Target, an HPt domain-containing protein from Mucispirillum: MKVDMETLAKSTGISNIEQLKGFVNDFFTICSKDLARIPQVIEKGDNEALIRHSHNIYGAAYRLRLEDIKQAAACLVRAANNMETEKYDKLYDELAEVFTTSSLDYKETA

Starting binder, a 114-residue nanobody (VHH): QVQLQESGGGLVQAGGSLRLSCAASGSVTSNNLRGWYRQAPGKQREFVAISFLEVENEAGSVKGRFTISRDNAKNTVYLQMNSLEPEDTAVYYCNVILRGRRYWGQGTQVTVSA

The two are predicted to dock like this:
Amino acid sequence: MKVDMETLAKSTGISNIEQLKGFVNDFFTICSKDLARIPQVIEKGDNEALIRHSHNIYGAAYRLRLEDIKQAAACLVRAANNMETEKYDKLYDELAEVFTTSSLDYKETA
Amino acid sequence: QVQLQESGGGLVQAGGSLRLSCAASGSVTSNNLRGWYRQAPGKQREFVAISFLEVENEAGSVKGRFTISRDNAKNTVYLQMNSLEPEDTAVYYCNVILRGRRYWGQGTQVTVSA
């Protein structure tokens, strides 16, 4: 997704652009660790950890109005809550793609 | 179009080391999420390691022995495998996520003898 700081400042109510950049940097740094842990928790069948990691990404993306990441994370959270294990790999791959491409767009435009 | 080329597999004695390489070309860039999985005979494919952005993570069973790394200039990811055990014997596959889909290499055989 595009990560446009002016749009995010309006939607979050954070008018200090440098502070907002700090929050977005922290989001990508912290939540990438959650994203990296998901493949093994899926493989081990640790559904509680899957919910925890995917929900962390969802909640942080929600607070920063990162809508495409939020939506992809929400899909994985919902599948995990419903124990729809056959959907986990595809939903993870979709979340990982939108997360990675959004991080690169942010770094190129920030 | 996605092209992944694994190399560096082979036969090694227990306690030895190998370094696997996965060069990518086509639409794959150094920015795509890359990983290693392995499959032993008669077993399901299992997660080994993942690298994307500035993050690396290895499976608990290989943590401390295996390290994923990358060379962005060569569009290549590596798996450094130390303290190899016979249980590490498998075909090792690299993979990439591109446009929401996962693509796999052909695999490279690693055989660890007692």

Residues are numbered sequentially along each chain, not by an antibody scheme. All structures and effects described here came from computation, not experiment.

The site was helical. On one side, the binder's CDR2 and framework Phe47 covered target Ser32, Leu35, Ala36, Pro39 and Gln40. On the other, CDR2 reached target Phe99, Thr100 and Ser103, CDR1 met Leu104, and CDR3 met Asp93.

## Design 1: N32Q

Binder Asn32, in CDR1, only grazed target Glu97. Lengthening it to glutamine left predicted binding essentially unchanged. Gln32 held no lasting contact, although binder Gly100 gained a backbone hydrogen bond to Glu97. The position appeared peripheral, and the starting sequence remained the working design.

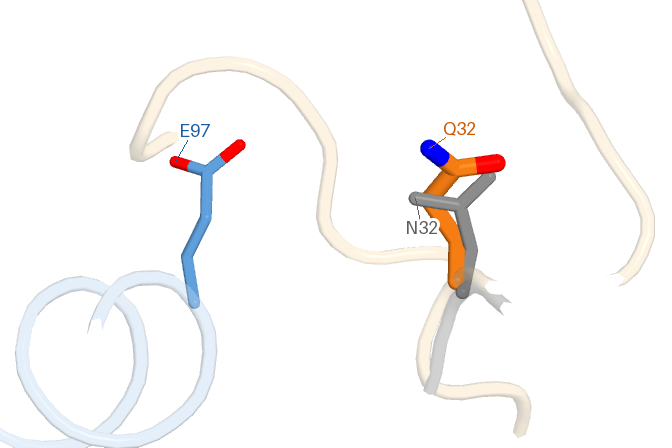
N32Q near target Glu97, with the old side chain in gray, the new one in orange and target residues in blue. The close-ups each come from a single predicted structure, whose polar contacts are dashed; only those that persist from model to model count as bonds in the text.

## Design 2: F52S

Binder Phe52, in CDR2, lay against target Ser32, Leu35 and Ala36. Its replacement by serine was computed to be strongly unfavorable. No reliable binding mode emerged, probably because a small polar side chain could not cover this largely nonpolar patch.

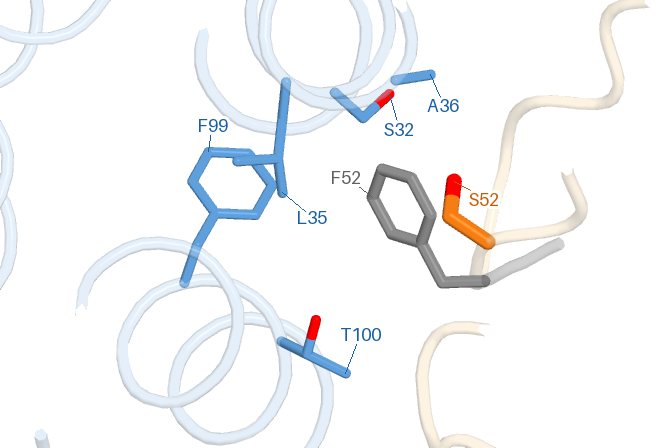
F52S with target Ser32, Leu35 and Ala36.

## Design 3: L53Y

Binder Leu53, also in CDR2, rested against target Phe99, Thr100 and Ser103. With tyrosine there, the design scored far below the working design. Tyr53 kept no stable contact, while binder Phe52 picked up Thr100. The long, rigid ring may not have fitted where the branched leucine did.

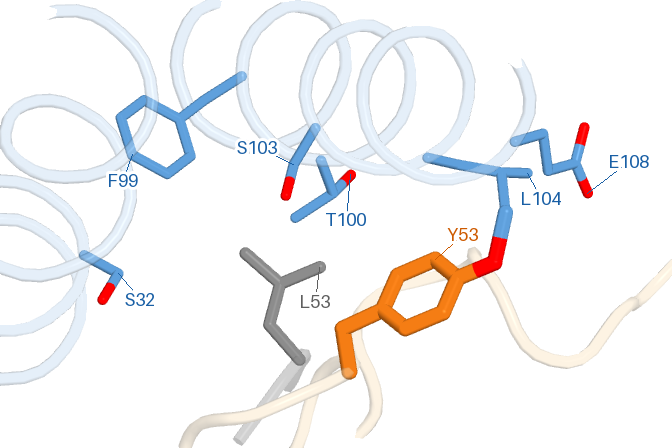
L53Y with target Phe99, Thr100 and Ser103.

## Design 4: L53F

The same leucine, beside target Phe99, Thr100 and Ser103, became phenylalanine. This was predicted to impair binding severely, and the complex could not be modelled with confidence. Since phenylalanine lacks tyrosine's hydroxyl, the ring itself was the likelier problem in both designs.

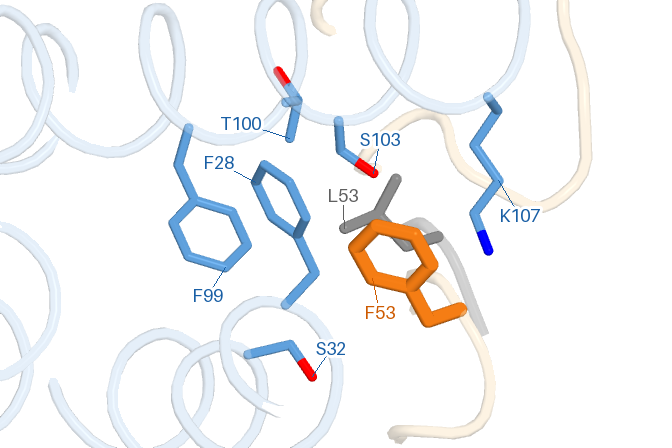
L53F with target Phe99, Thr100 and Ser103.

## Design 5: L33V

Binder Leu33, in CDR1, made only glancing contact with target Tyr92 and Ala96. Shortening it to valine had a positive predicted effect. Val33 brushed Ala96 and Thr100 just as lightly, so direct contacts did not explain the gain, though a smaller side chain may have let the neighboring loops settle. L33V entered the working design.

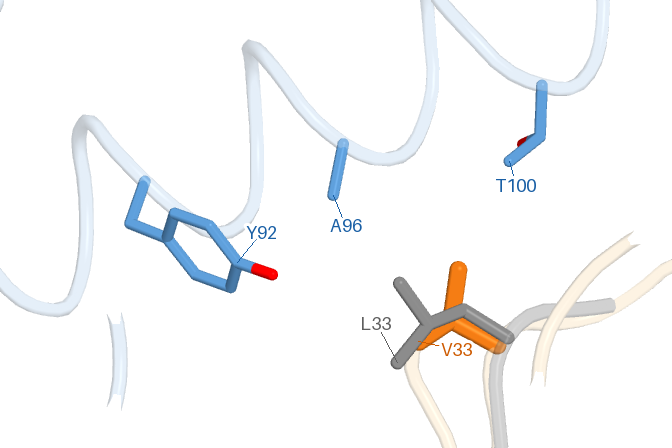
L33V with target Tyr92, Ala96 and Thr100.

## Design 6: G100Y

In the working design, binder Gly100 in CDR3 formed a backbone hydrogen bond to target Glu97. Introducing tyrosine gave weaker predicted binding. The ring lay against Glu94 and Glu97, but the hydrogen bond was gone. An aromatic group was perhaps poor compensation on this acidic surface, and the loop may have needed glycine's flexibility. Gly100 stayed.

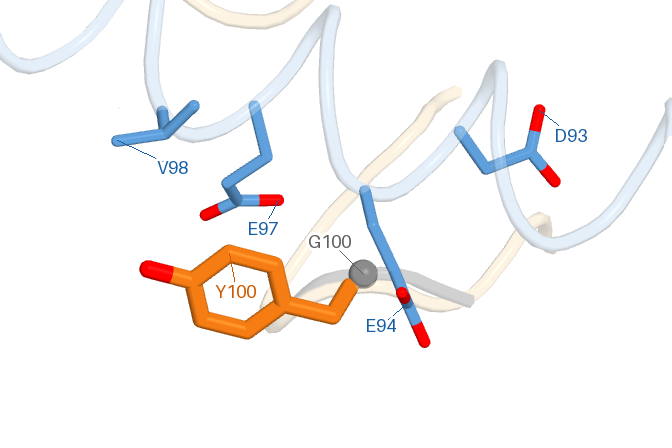
G100Y with target Glu94 and Glu97.

## Design 7: R102S

Binder Arg102, in CDR3, lay against target Asp93 and formed a salt bridge with it. The predicted effect of mutating it to serine was strongly negative. Ser102 still reached Asp93 through hydrogen bonds, including a backbone one, but these apparently could not replace arginine's charge and long side chain.

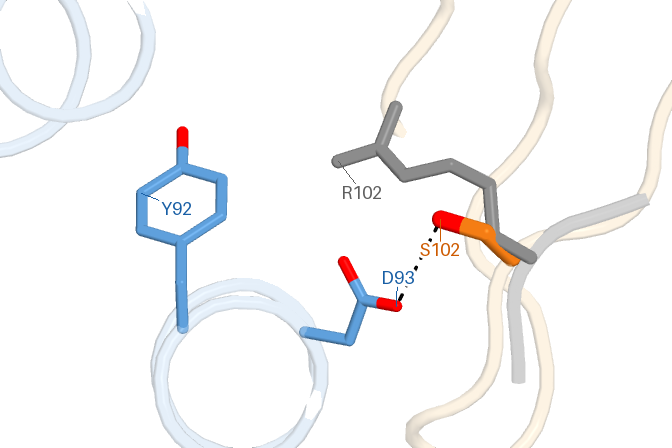
R102S with target Tyr92 and Asp93.

## Design 8: L53F

Phenylalanine was placed at binder position 53 again, now alongside Val33, where Leu53 contacted target Phe99, Thr100, Ser103 and Leu104. The mutation was computed to be unfavorable. Phe53 kept the other contacts but lost Phe99, and the binder moved, costing its Phe47 the contact with target Pro39 and the backbone hydrogen bond to Glu43. The ring seemed to fit only by displacing the binder, and leucine was retained.

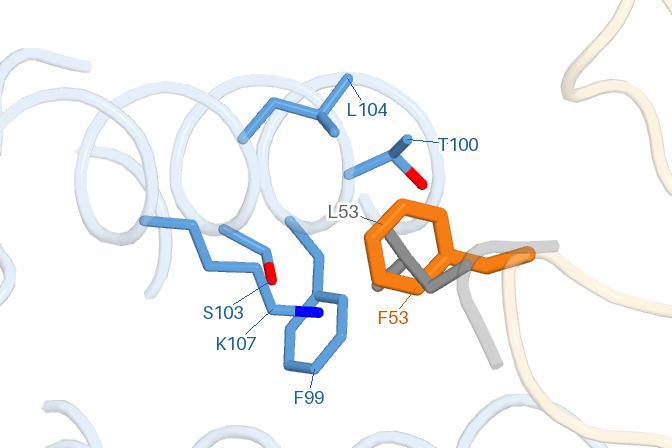
L53F with target Phe99, Thr100, Ser103 and Leu104.

## Design 9: I50R

Binder Ile50, in CDR2, sat against target Ala36. Arginine in its place scored far below the working design. No dependable complex was obtained, plausibly because a long, charged side chain had neither room nor an acidic partner at this nonpolar spot.

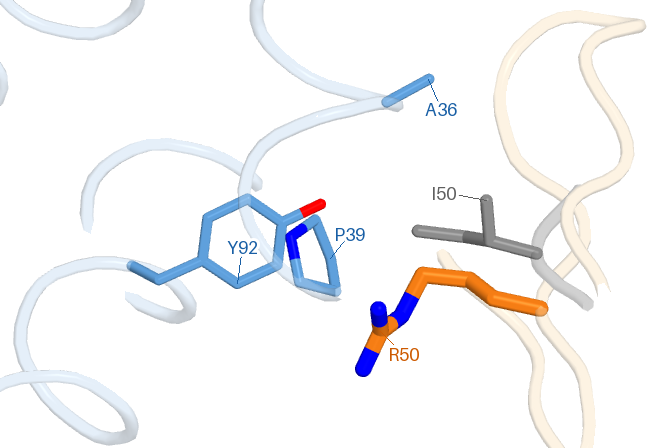
I50R with target Ala36, Pro39 and Tyr92.

## Design 10: N57Y

Binder Asn57, in CDR2, touched target Ala36 and hydrogen-bonded to its backbone. A change to tyrosine was predicted to improve binding. Tyr57 gave up that bond but lay across both Ala36 and Arg37, and binder Val33 closed in on target Ala96. A flat ring pairs well with an alanine methyl group and an arginine side chain, which probably outweighed the lost bond. N57Y joined L33V in the working design.

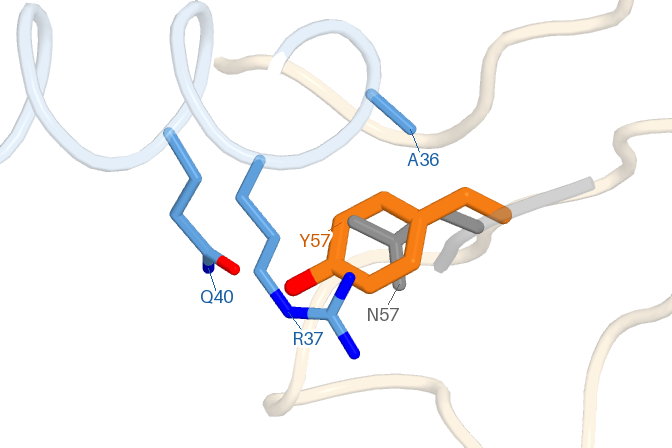
N57Y with target Ala36, Arg37 and Gln40.

## Design 11: R102N

Binder Arg102, the salt-bridge partner of target Asp93, became asparagine. Predicted binding was much weaker, and the binder had no well-defined placement. As with serine, a shorter neutral side chain seemed unable to stand in for the ion pair.

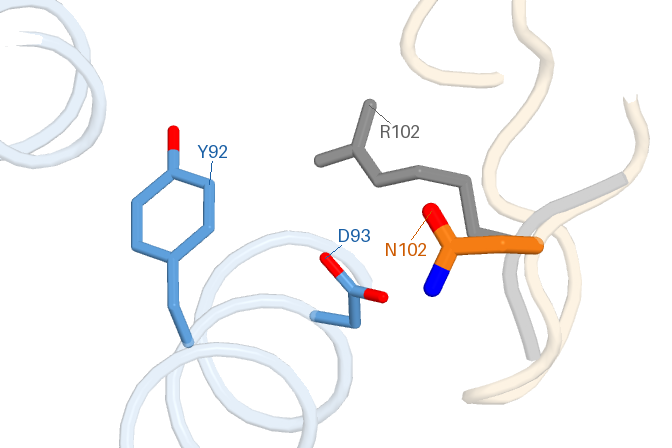
R102N laid onto the earlier design's pose, with target Tyr92 and Asp93.

## Design 12: I97R

Binder Ile97, in CDR3, also leaned on target Asp93. Substituting arginine was computed to be highly unfavorable. This was despite Arg97 contacting Tyr92 and forming a salt bridge with Asp93, and binder Glu54 pairing with target Lys107. Binder Val33 lost target Ala96 and Thr100, and binder Gly60 lost its backbone hydrogen bond to Gln40. The long side chain may have disrupted the fit while crowding an aspartate already served by Arg102. Ile97 was kept.

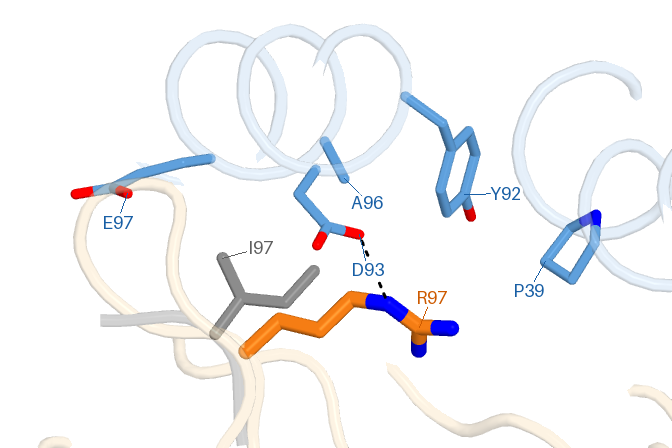
I97R with target Tyr92, Asp93 and Ala96.

## Design 13: Y57M

Binder Tyr57, lying across target Ala36 and Arg37, was exchanged for methionine. The predicted effect was negative. Met57 touched Lys33 and Arg37 but left Ala36, and the binder shifted, separating its Val33 from target Ala96 and Thr100. A flexible chain probably anchored this spot less well than the ring, which stayed.

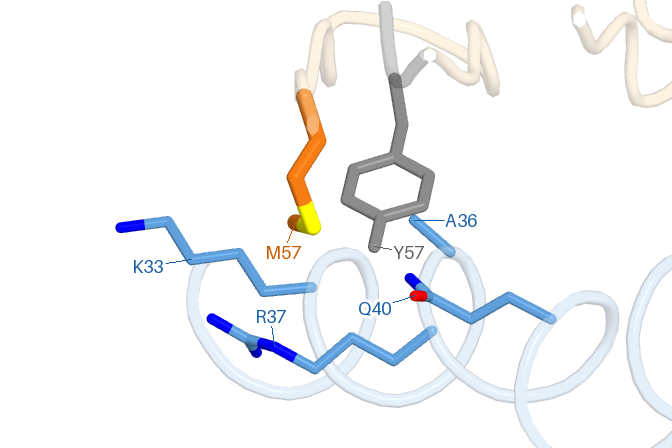
Y57M with target Lys33, Ala36 and Arg37.

## Design 14: V55T

Binder Val55, in CDR2, skimmed target Ser32 and Ala36. Threonine, similar in shape but polar, scored below the working design. Thr55 hydrogen-bonded to Ser32 and contacted Lys33 and Ala36, yet the binder repositioned and its Asn31 and Val33 changed partners. The local gains may not have paid for that rearrangement and for stripping water from the hydroxyl.

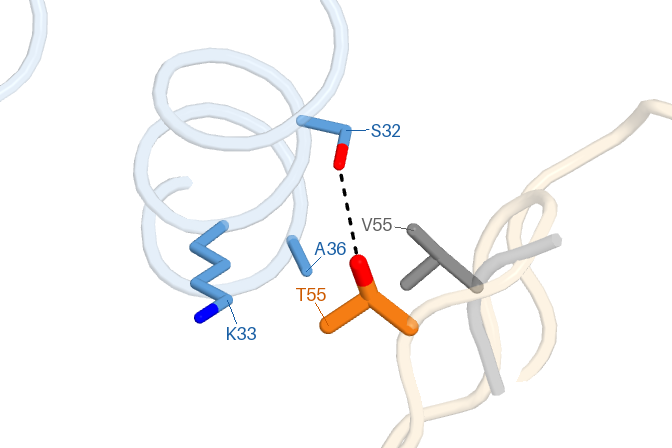
V55T with target Ser32, Lys33 and Ala36.

## Design 15: R99K

Binder Arg99, in CDR3, made a backbone hydrogen bond to target Glu97. Lysine preserved the charge, and was predicted to impair binding. The backbone bond moved to Asp93 and the binder sat differently, with its Asn31 leaving target Leu104. The contacts did not show why arginine suited this position better, but it was retained.

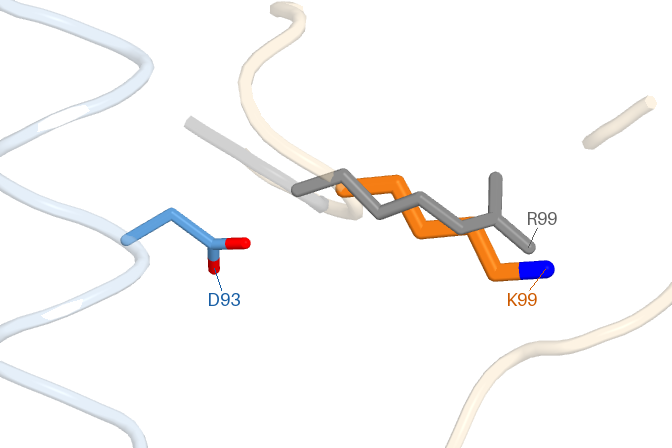
R99K near target Asp93, with the old binder laid onto the new pose.

## Design 16: F52V

Binder Phe52, against target Ser32, Leu35 and Ala36, was reduced to valine. Predicted binding was stronger. Val52 kept the same partners, binder Val55 gained target Lys33, and binder Ile97 gained Tyr92 and Ala96. Meanwhile, binder Val33 lost Ala96 and Thr100, and Leu53 lost Leu104. Taken with the serine result on the starting sequence, this suggested that the patch needed nonpolar cover but not a ring. F52V was carried forward.

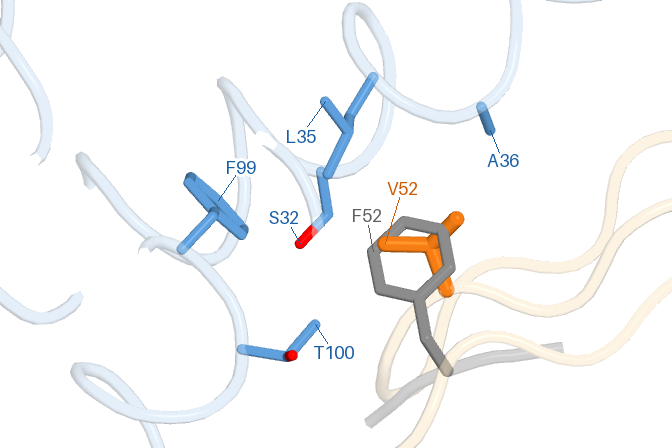
F52V with target Ser32, Leu35 and Ala36.

## The resulting binder

The best design overall combined L33V, N57Y and F52V: QVQLQESGGGLVQAGGSLRLSCAASGSVTSNNVRGWYRQAPGKQREFVAISVLEVEYEAGSVKGRFTISRDNAKNTVYLQMNSLEPEDTAVYYCNVILRGRRYWGQGTQVTVSA

It scored far above the starting binder, and its interface was predicted with confidence. In this model, binder Tyr57 also hydrogen-bonded to target Gln40, and binder Arg102 formed salt bridges with both Asp89 and Asp93.

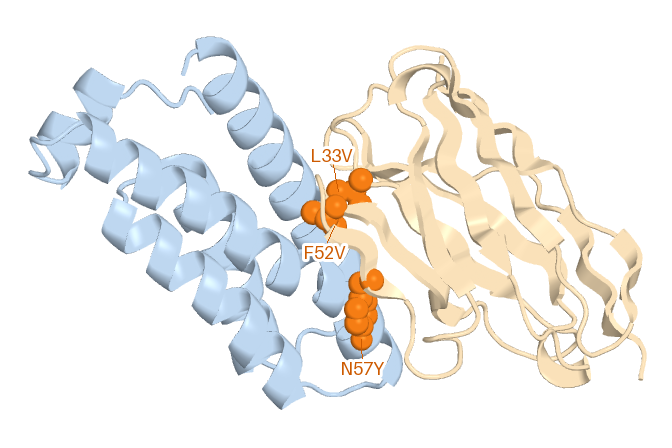
The whole final complex, with the target in pale blue, the binder in pale orange and the side chains that differ from the start as orange spheres.

## What the target wants

The predictions favored compact nonpolar side chains at the center: binder Ile50 and Val52 over target Ser32, Leu35, Ala36 and Pro39, Leu53 against Phe99, Thr100 and Ser103, and Ile97 against Tyr92, Asp93 and Ala96. Beside these, they favored an aromatic ring at binder position 57 over target Ala36 and Arg37, and arginine at 102 facing Asp89 and Asp93. Valine was preferred at binder positions 33 and 55, arginine at 99 and glycine at 100. Framework Phe47 covered target Pro39 and Gln40 but was never varied.

The predictions disfavored rings at binder position 53, serine at 52, arginine at 50 or 97, and short neutral residues at 102. An added hydrogen bond or salt bridge did not improve predicted binding when it came with a disturbed fit elsewhere.